Target: anaphase-promoting complex subunit 2, from Mesangiospermae.

Target sequence: MIDSSKTSVYGGSCEELLVGDEEGERCVASIEDQIRIEMTIYEKFIMGMLTNFGSMALDRIHNTLKMFCVADPTYDKSLQQLQSFLSGLVSEEKLELRDGMYFLKK

Starting binder sequence: SSEEEEDEIENNVEFYKFLLENIKLFIEQFREAPSDDDGREERYEDLKFILEFAQRVVRRIEELPDNEELRELAEEFKEIIEEIEELIYEFRSQ

Predicted starting complex, target first:
């Protein structure tokens, strides 16, 4: 509650709550930062997919990453994590979402 | 602009090489999976999607400026397409 999310709290908060449920994920900012860094690697692949396919739905993108990213790094993210990431890309105007389909933003 | 074309070619070559390597791994895993595995139908749907993707790659390469690496990749994708079509036929025959 007290601004531990603003990361000025720097590591101290995260060390106490490395547990597998939602409250144990109060260090989620650090974990989600790691996920975000990993998803930057996948962003290039997602852009390549959309370049060649034109548009893809969330489920299709997810399954394609599962199929093709099997080594360094291995894609093991949930559908919800991917959806969050794609929503971020839409907000950054790298992607456009229309009728459940993601498109490259020109 | 030649700078824009060069970037597009390099990005596509990297993507296609990565894609091709992973398709080959998928095919190996598909062939090795037990025929009574619970994910059998999902893998078949994945195989059909991969076929479509590979076909689009070949068409996309035809739209790009001529490049030896892209031509070699296109030939590899054409071979992979044939292999996938055989797998699809075999799966449907079971």

All structures and outcomes here are computed predictions, not laboratory measurements.

## Variant 1

What happens when the starting binder takes E21K in helix 1 and I84L in helix 3?

Result: Predicted affinity is essentially unchanged. One substitution reverses a charge and the other reshapes a hydrophobic side chain, but the binder cannot be placed reliably on the target with or without them. The starting design stays.

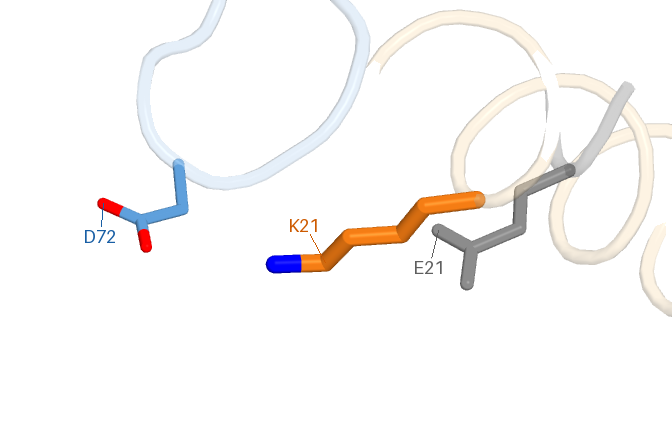
Binder substitution E21K near target D72, with the old side chain in gray, the new one in orange and target residues in blue. Throughout, dashed lines are the polar contacts of just the one model drawn; only those that persist from model to model count as bonds in the text.

## Variant 2

How does the binder fare with E52A and F53Y, neighbors in helix 2?

Result: The pair is computed to be unfavorable and is dropped. It removes a negative charge and adds a hydroxyl to an aromatic ring. Neither design has a dependable binding mode, so contacts cannot explain the decline.

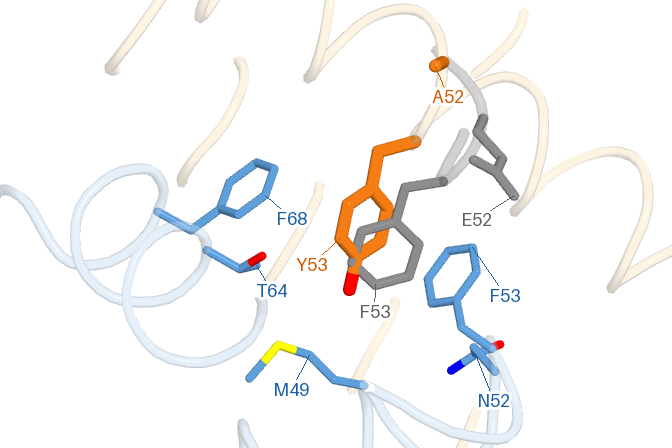
Binder F53Y and E52A with target M49, N52, F53, T64 and F68.

## Variant 3

What do F18A and L19W in binder helix 1 do together with R56Y in helix 2?

Result: Predicted affinity decreases, so the starting design stands. The binder loses one aromatic side chain and gains two elsewhere. Its placement remains uncertain, leaving the cause open.

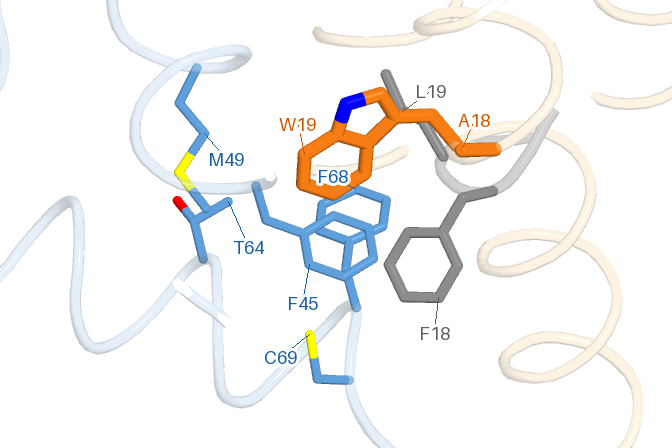
Binder L19W and F18A with target F45, M49, T64, F68 and C69.

## Variant 4

What follows from N11I and L19V in binder helix 1, plus L64Q in a loop?

Result: This is a better predicted binder and becomes the best design so far. A defined interface appears, with binder V19 resting against target F68. Binder Q64 only grazes target N52, and binder I11 has no consistent partner. A compact hydrophobic valine plausibly suits the aromatic ring, though its effect cannot be separated from those of the other two substitutions.

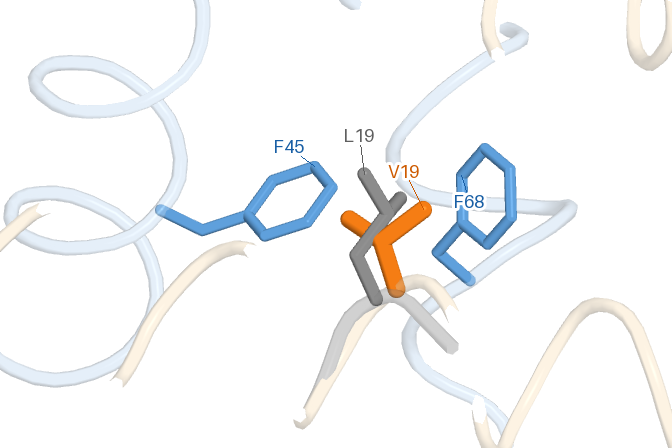
Binder L19V with target F45 and F68.

## Variant 5

How does this new binder respond to N12L in helix 1 and R56D in helix 2?

Result: The pair is predicted to be helpful and is carried forward. Where binder N12 only brushes target T51 and N52, L12 packs against both. Binder D56 keeps little of the arginine's contact with target F53. Also lost are binder F49's contact with target T64, binder F53's with target M49, and a hydrogen bond from binder R60 to target N52. Leucine may outweigh these losses by covering the carbon atoms of two polar residues, but the charge reversal could also contribute.

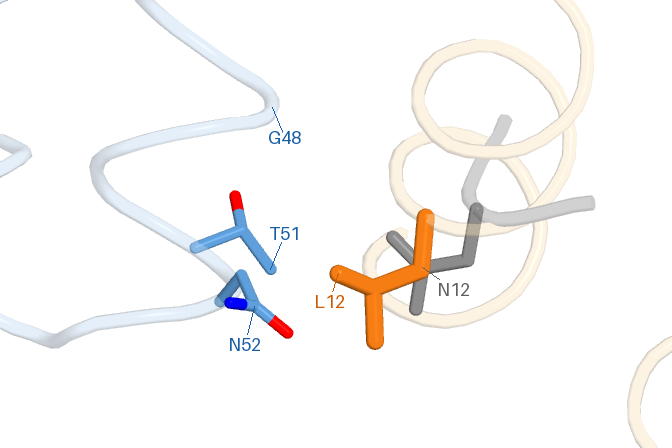
Binder N12L with target G48, T51 and N52.

## Variant 6

What if D46A and R60A remove two charges from binder helix 2?

Result: Predicted affinity decreases, and neither substitution is kept. Binder A46 still meets target M67. Binder R60 lies against target N52 and F53, whereas alanine scarcely reaches N52. Elsewhere, binder F18 loses target I41, while binder F49 and D56 gain packing with target T64 and F53, respectively. Reduced reach or altered charge could be responsible, and neither alanine can be singled out.

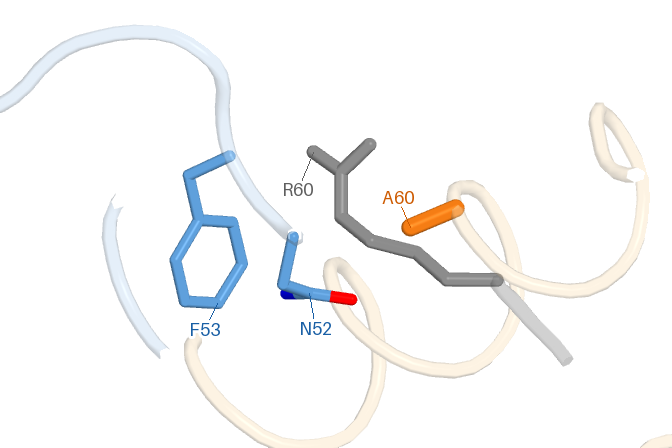
Binder R60A with target N52 and F53.

## Variant 7

What is the effect of F15K in binder helix 1 with F53N in helix 2?

Result: The pair is predicted to be severely damaging and is discarded. In the best design so far, binder F15 covers target F45, G48, M49 and N52, while binder F53 meets target F53, T64 and F68. The variant has no reliable placement, probably because charged or polar side chains are poor replacements for rings on this largely hydrophobic surface.

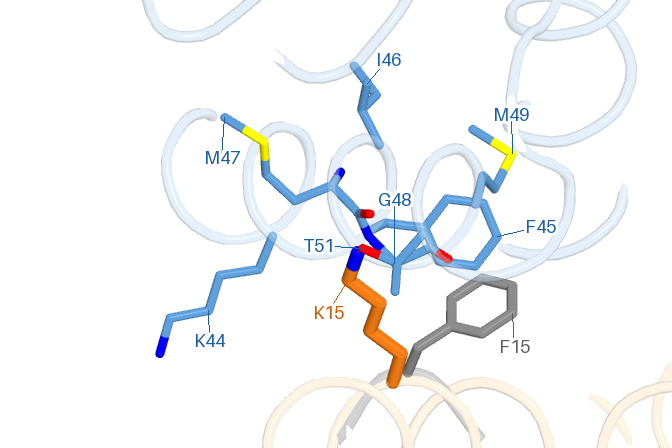
Binder F15K, overlaid on the earlier design's pose, with target residues including F45, G48 and M49.

## Variant 8

How do I11L, L12M and F15Y, all in binder helix 1, affect the prediction?

Result: Predicted affinity falls sharply, and the variant is set aside. Beforehand, binder I11 contacts target T51, binder L12 contacts target T51 and N52, and binder F15 sits over target G48. Afterward, the binding mode is uncertain. The substitutions look conservative, so the fit may be tight, perhaps with no room for tyrosine's hydroxyl, but any of the three could matter.

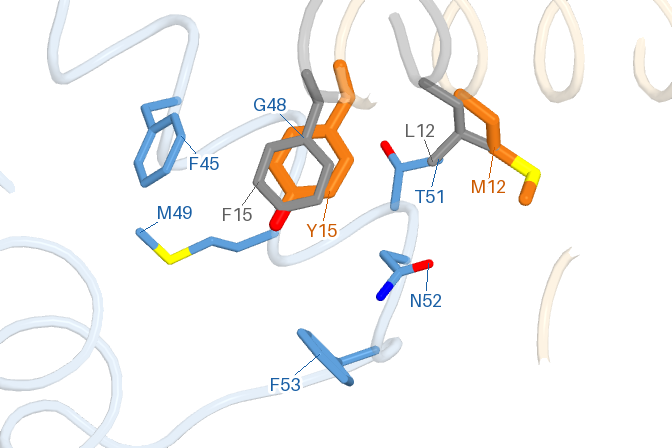
Binder F15Y and L12M with target F45, G48, M49, T51, N52 and F53.

## Variant 9

What about L12Q and F15M in the same binder helix?

Result: This is a far poorer predicted binder and is not retained. The defined interface disappears. Glutamine puts a polar amide where leucine covers target T51 and N52. Methionine is hydrophobic, but may lack the flat face needed to lie over target G48, which has no side chain.

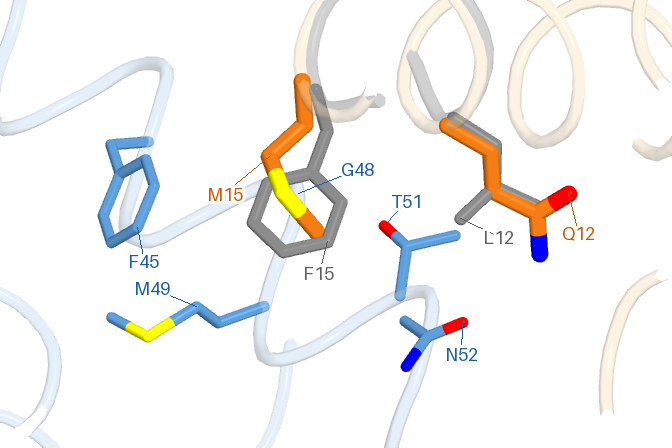
Binder F15M and L12Q, overlaid on the earlier design's pose, with target F45, G48, M49, T51 and N52.

## Variant 10

What comes of combining E8L and F15P in binder helix 1 with F53Y in helix 2?

Result: The combination is computed to be strongly unfavorable and is dropped. It alters binder E8, which touches target T51, along with two central phenylalanines, and no dependable placement remains. Proline removes the aromatic ring and tends to disrupt helices, making it a plausible but unproven cause.

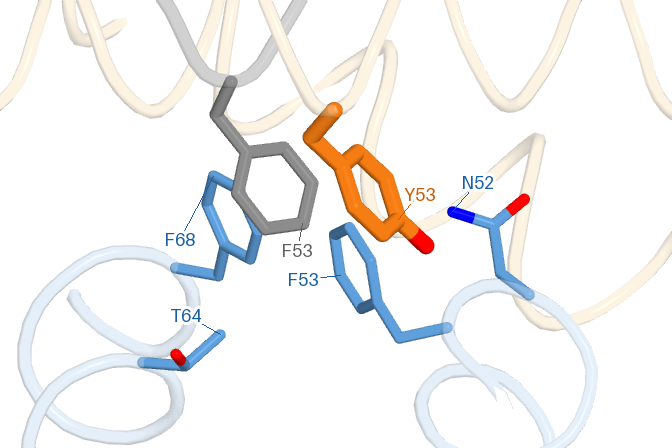
Binder F53Y with target N52, F53, T64 and F68.

## Variant 11

How does the binder do with V19I in helix 1 and D46A in helix 2?

Result: The pair is predicted to be harmful and is left behind. Binder residue 19 still meets target F45 and F68, and binder residue 46 still meets target M67, so the contacts offer no clear explanation. D46A also occurs in variant 6, hinting that the aspartate is useful, though neither variant isolates it.

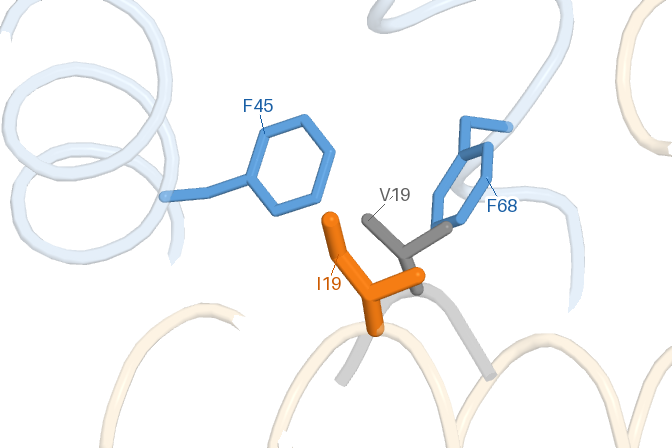
Binder V19I with target F45 and F68.

## Variant 12

What happens with F15I in binder helix 1, and F49L and I50N in helix 2?

Result: Predicted affinity decreases greatly, so none is adopted. In the best design so far, binder F49 and I50 both lie against target M67 and F68, while binder F15 covers the patch around target G48. The variant cannot be placed with confidence. Removing two rings and introducing an amide probably sacrifices too much hydrophobic packing.

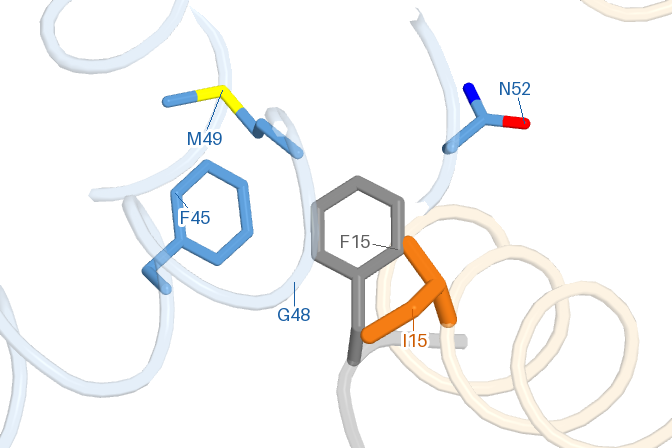
Binder F15I with target F45, G48, M49 and N52.

## Variant 13

What happens with F18K in binder helix 1, and V57T and I61M in helix 2?

Result: Predicted affinity increases greatly, making this the best design so far. Binder K18 keeps the phenylalanine's contacts with target F45 and C69, but not I41. Binder T57 now grazes target N52 and F53, and binder M61 brushes target N52, where neither predecessor has a steady contact. Binder N22 also gains a hydrogen bond to the backbone of target F68. Lysine's carbon chain can pack while its charged tip stays in water, which may let the helix settle differently. The gain belongs to the three substitutions together.

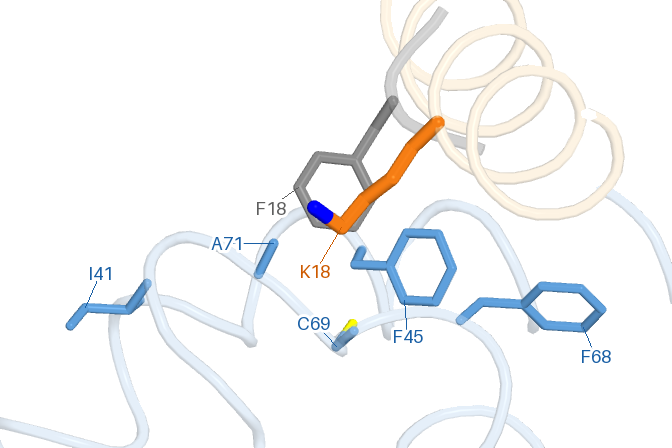
Binder F18K with target I41, F45, F68, C69 and A71.

## Variant 14

How does the prediction respond to F49Y, F53R and R60S along binder helix 2?

Result: These are predicted to be highly damaging and are discarded. Binder Y49 keeps target M67 but loses N63. Binder R53 holds none of the phenylalanine's contacts with target F53, T64 and F68. Binder S60 only skims target N52, giving up the arginine's packing and its hydrogen bond to the backbone of target F53. Placing a charge at the aromatic patch is a likely contributor.

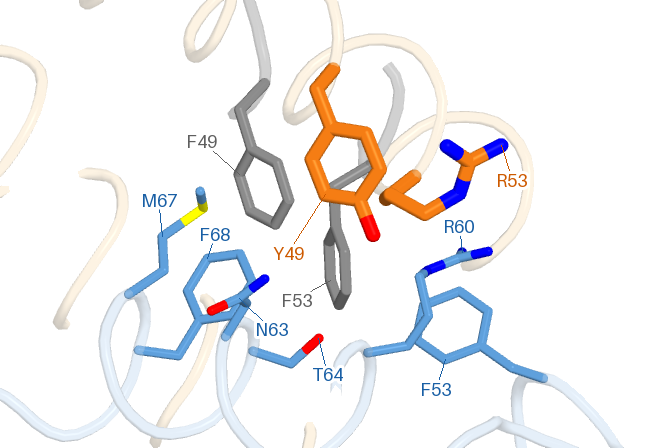
Binder F49Y and F53R with target F53, R60, N63, T64, M67 and F68.

## Variant 15

What do L12Y and E14Q do in binder helix 1?

Result: They give a much poorer predicted binder and are not kept. Before the change, binder L12 covers target T51 and N52, and binder E14 lightly touches target K44. After it, the binding mode is unresolved. Tyrosine may be too bulky, and neutral glutamine may forfeit an attraction to the lysine.

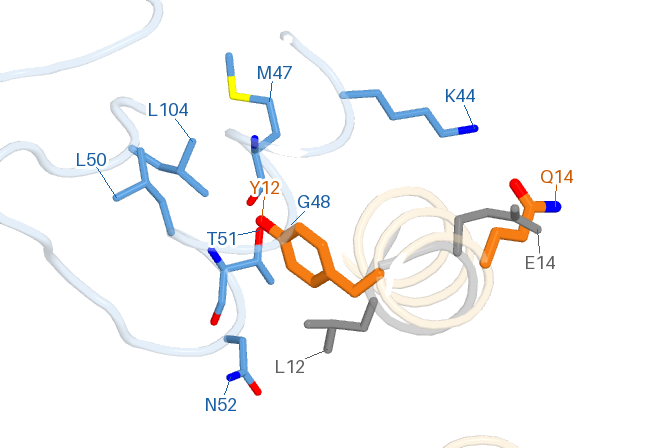
Binder L12Y and E14Q, overlaid on the earlier design's pose, with target residues including K44, T51 and N52.

## Variant 16

Where do E8L in binder helix 1 and F53M in helix 2 lead?

Result: The pair is computed to be unfavorable and is dropped. Binder L8 makes less contact with target T51 than glutamate does. Binder M53 retains target F53 and F68 but loses T64, while binder R60 gains a hydrogen bond to the backbone of target N52. Methionine seems to replace the ring only in part, though the change at position 8 may also carry a cost.

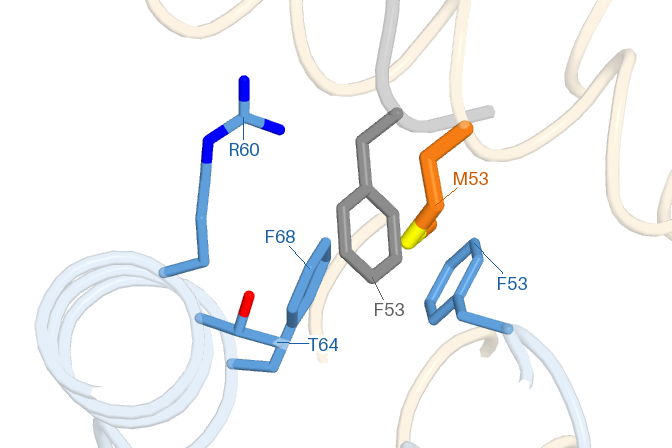
Binder F53M with target F53, R60, T64 and F68.

## Variant 17

What if the binder takes N22T in helix 1 and E75Q in helix 3?

Result: The pair is predicted to be advantageous and joins the best design so far. Like asparagine, binder T22 packs against target F68 and hydrogen bonds to its backbone. Binder residue 75 has no steady contact in either form, and binder I50 loses its packing with target F68. The contacts do not explain the gain, although threonine's hydroxyl and methyl groups suit a site needing both bonding and packing.

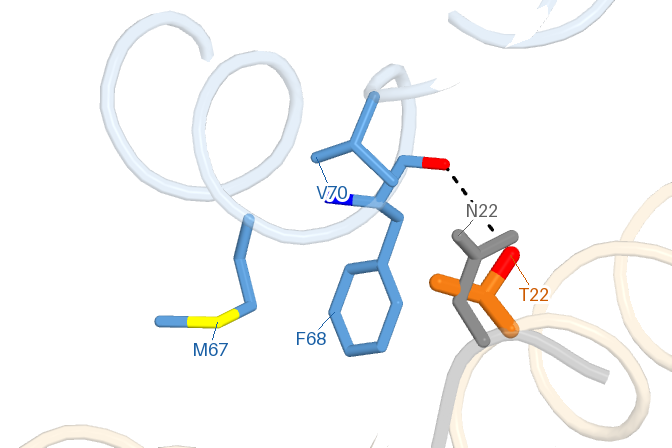
Binder N22T with target M67, F68 and V70.

## Variant 18

What is the effect of L25E and E28R in binder helix 1 with E90K in helix 3?

Result: They are predicted to be harmless but bring no gain, so they are not carried forward. None of these positions contacts the target consistently before or after, which probably explains why such large changes in charge matter so little.

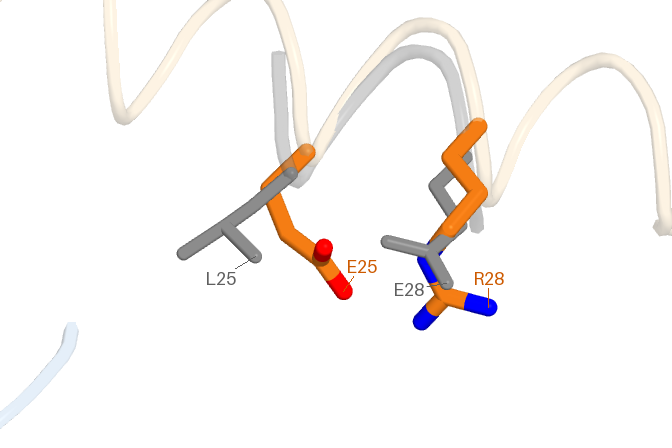
Binder L25E and E28R, with no target residue close enough to be drawn.

## Variant 19

How does the binder fare with R60A in helix 2 and I84L in helix 3?

Result: Predicted affinity stays about the same, and the best design so far is unchanged. Binder A60 still packs against target N52 and F53, but loses the hydrogen bond to the latter's backbone. Binder residue 84 has no steady target contact either way. That hydrogen bond therefore seems dispensable here, which cautions against blaming R60A alone for variant 6.

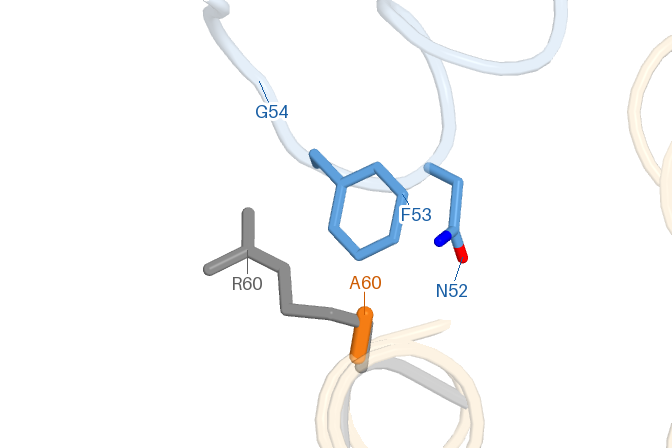
Binder R60A with target N52, F53 and G54.

## What the target favors

The best design overall is variant 17, a far better predicted binder than the start, with a confidently modelled interface. It carries N11I, N12L, F18K, L19V, N22T, R56D, V57T, I61M, L64Q and E75Q.

Final binder sequence: SSEEEEDEIEILVEFYKKVLETIKLFIEQFREAPSDDDGREERYEDLKFILEFAQDTVRRMEEQPDNEELRELAQEFKEIIEEIEELIYEFRSQ

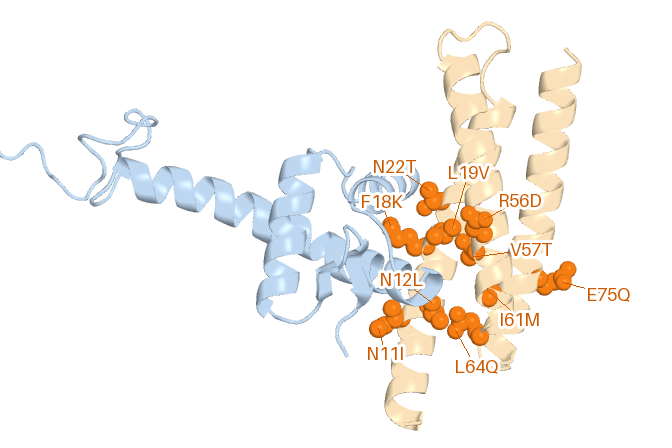
The final complex, with the target in pale blue, the binder in pale orange and side chains that differ from the start as orange spheres.

The predictions favor a hydrophobic center built from binder helices 1 and 2. Phenylalanine is preferred at binder position 15, over target F45, G48, M49 and N52, and at binder position 53, against target F53, T64 and F68. Every variant replacing either ring fares worse, though always alongside other substitutions. Around them, binder L12 covers target T51 and N52, binder V19 and I23 meet target F68, binder F49 and I50 meet target M67, and binder I11 touches target M47.

At the rim, the favored design uses polar side chains that also pack: binder E8 against target T51, K18 against target F45 and C69, and D46 against target M67. A small hydrogen bond donor at binder position 22 reaches the backbone of target F68. Acidic binder residues E14 and D56 form salt bridges with target K44 and R60, respectively. Binder R60 contacts target N52 and F53, but alanine is predicted to be tolerated there in the final design, as are the changes tried at noncontacting binder positions 25, 28, 84 and 90.

The predictions argue against charged or polar replacements in the hydrophobic center, proline within helix 1, and exchanging binder L12 for a bulkier, more flexible or more polar residue. Even conservative substitutions at binder positions 12, 15 and 53 deserve caution, since shape appears to matter there as well as hydrophobicity.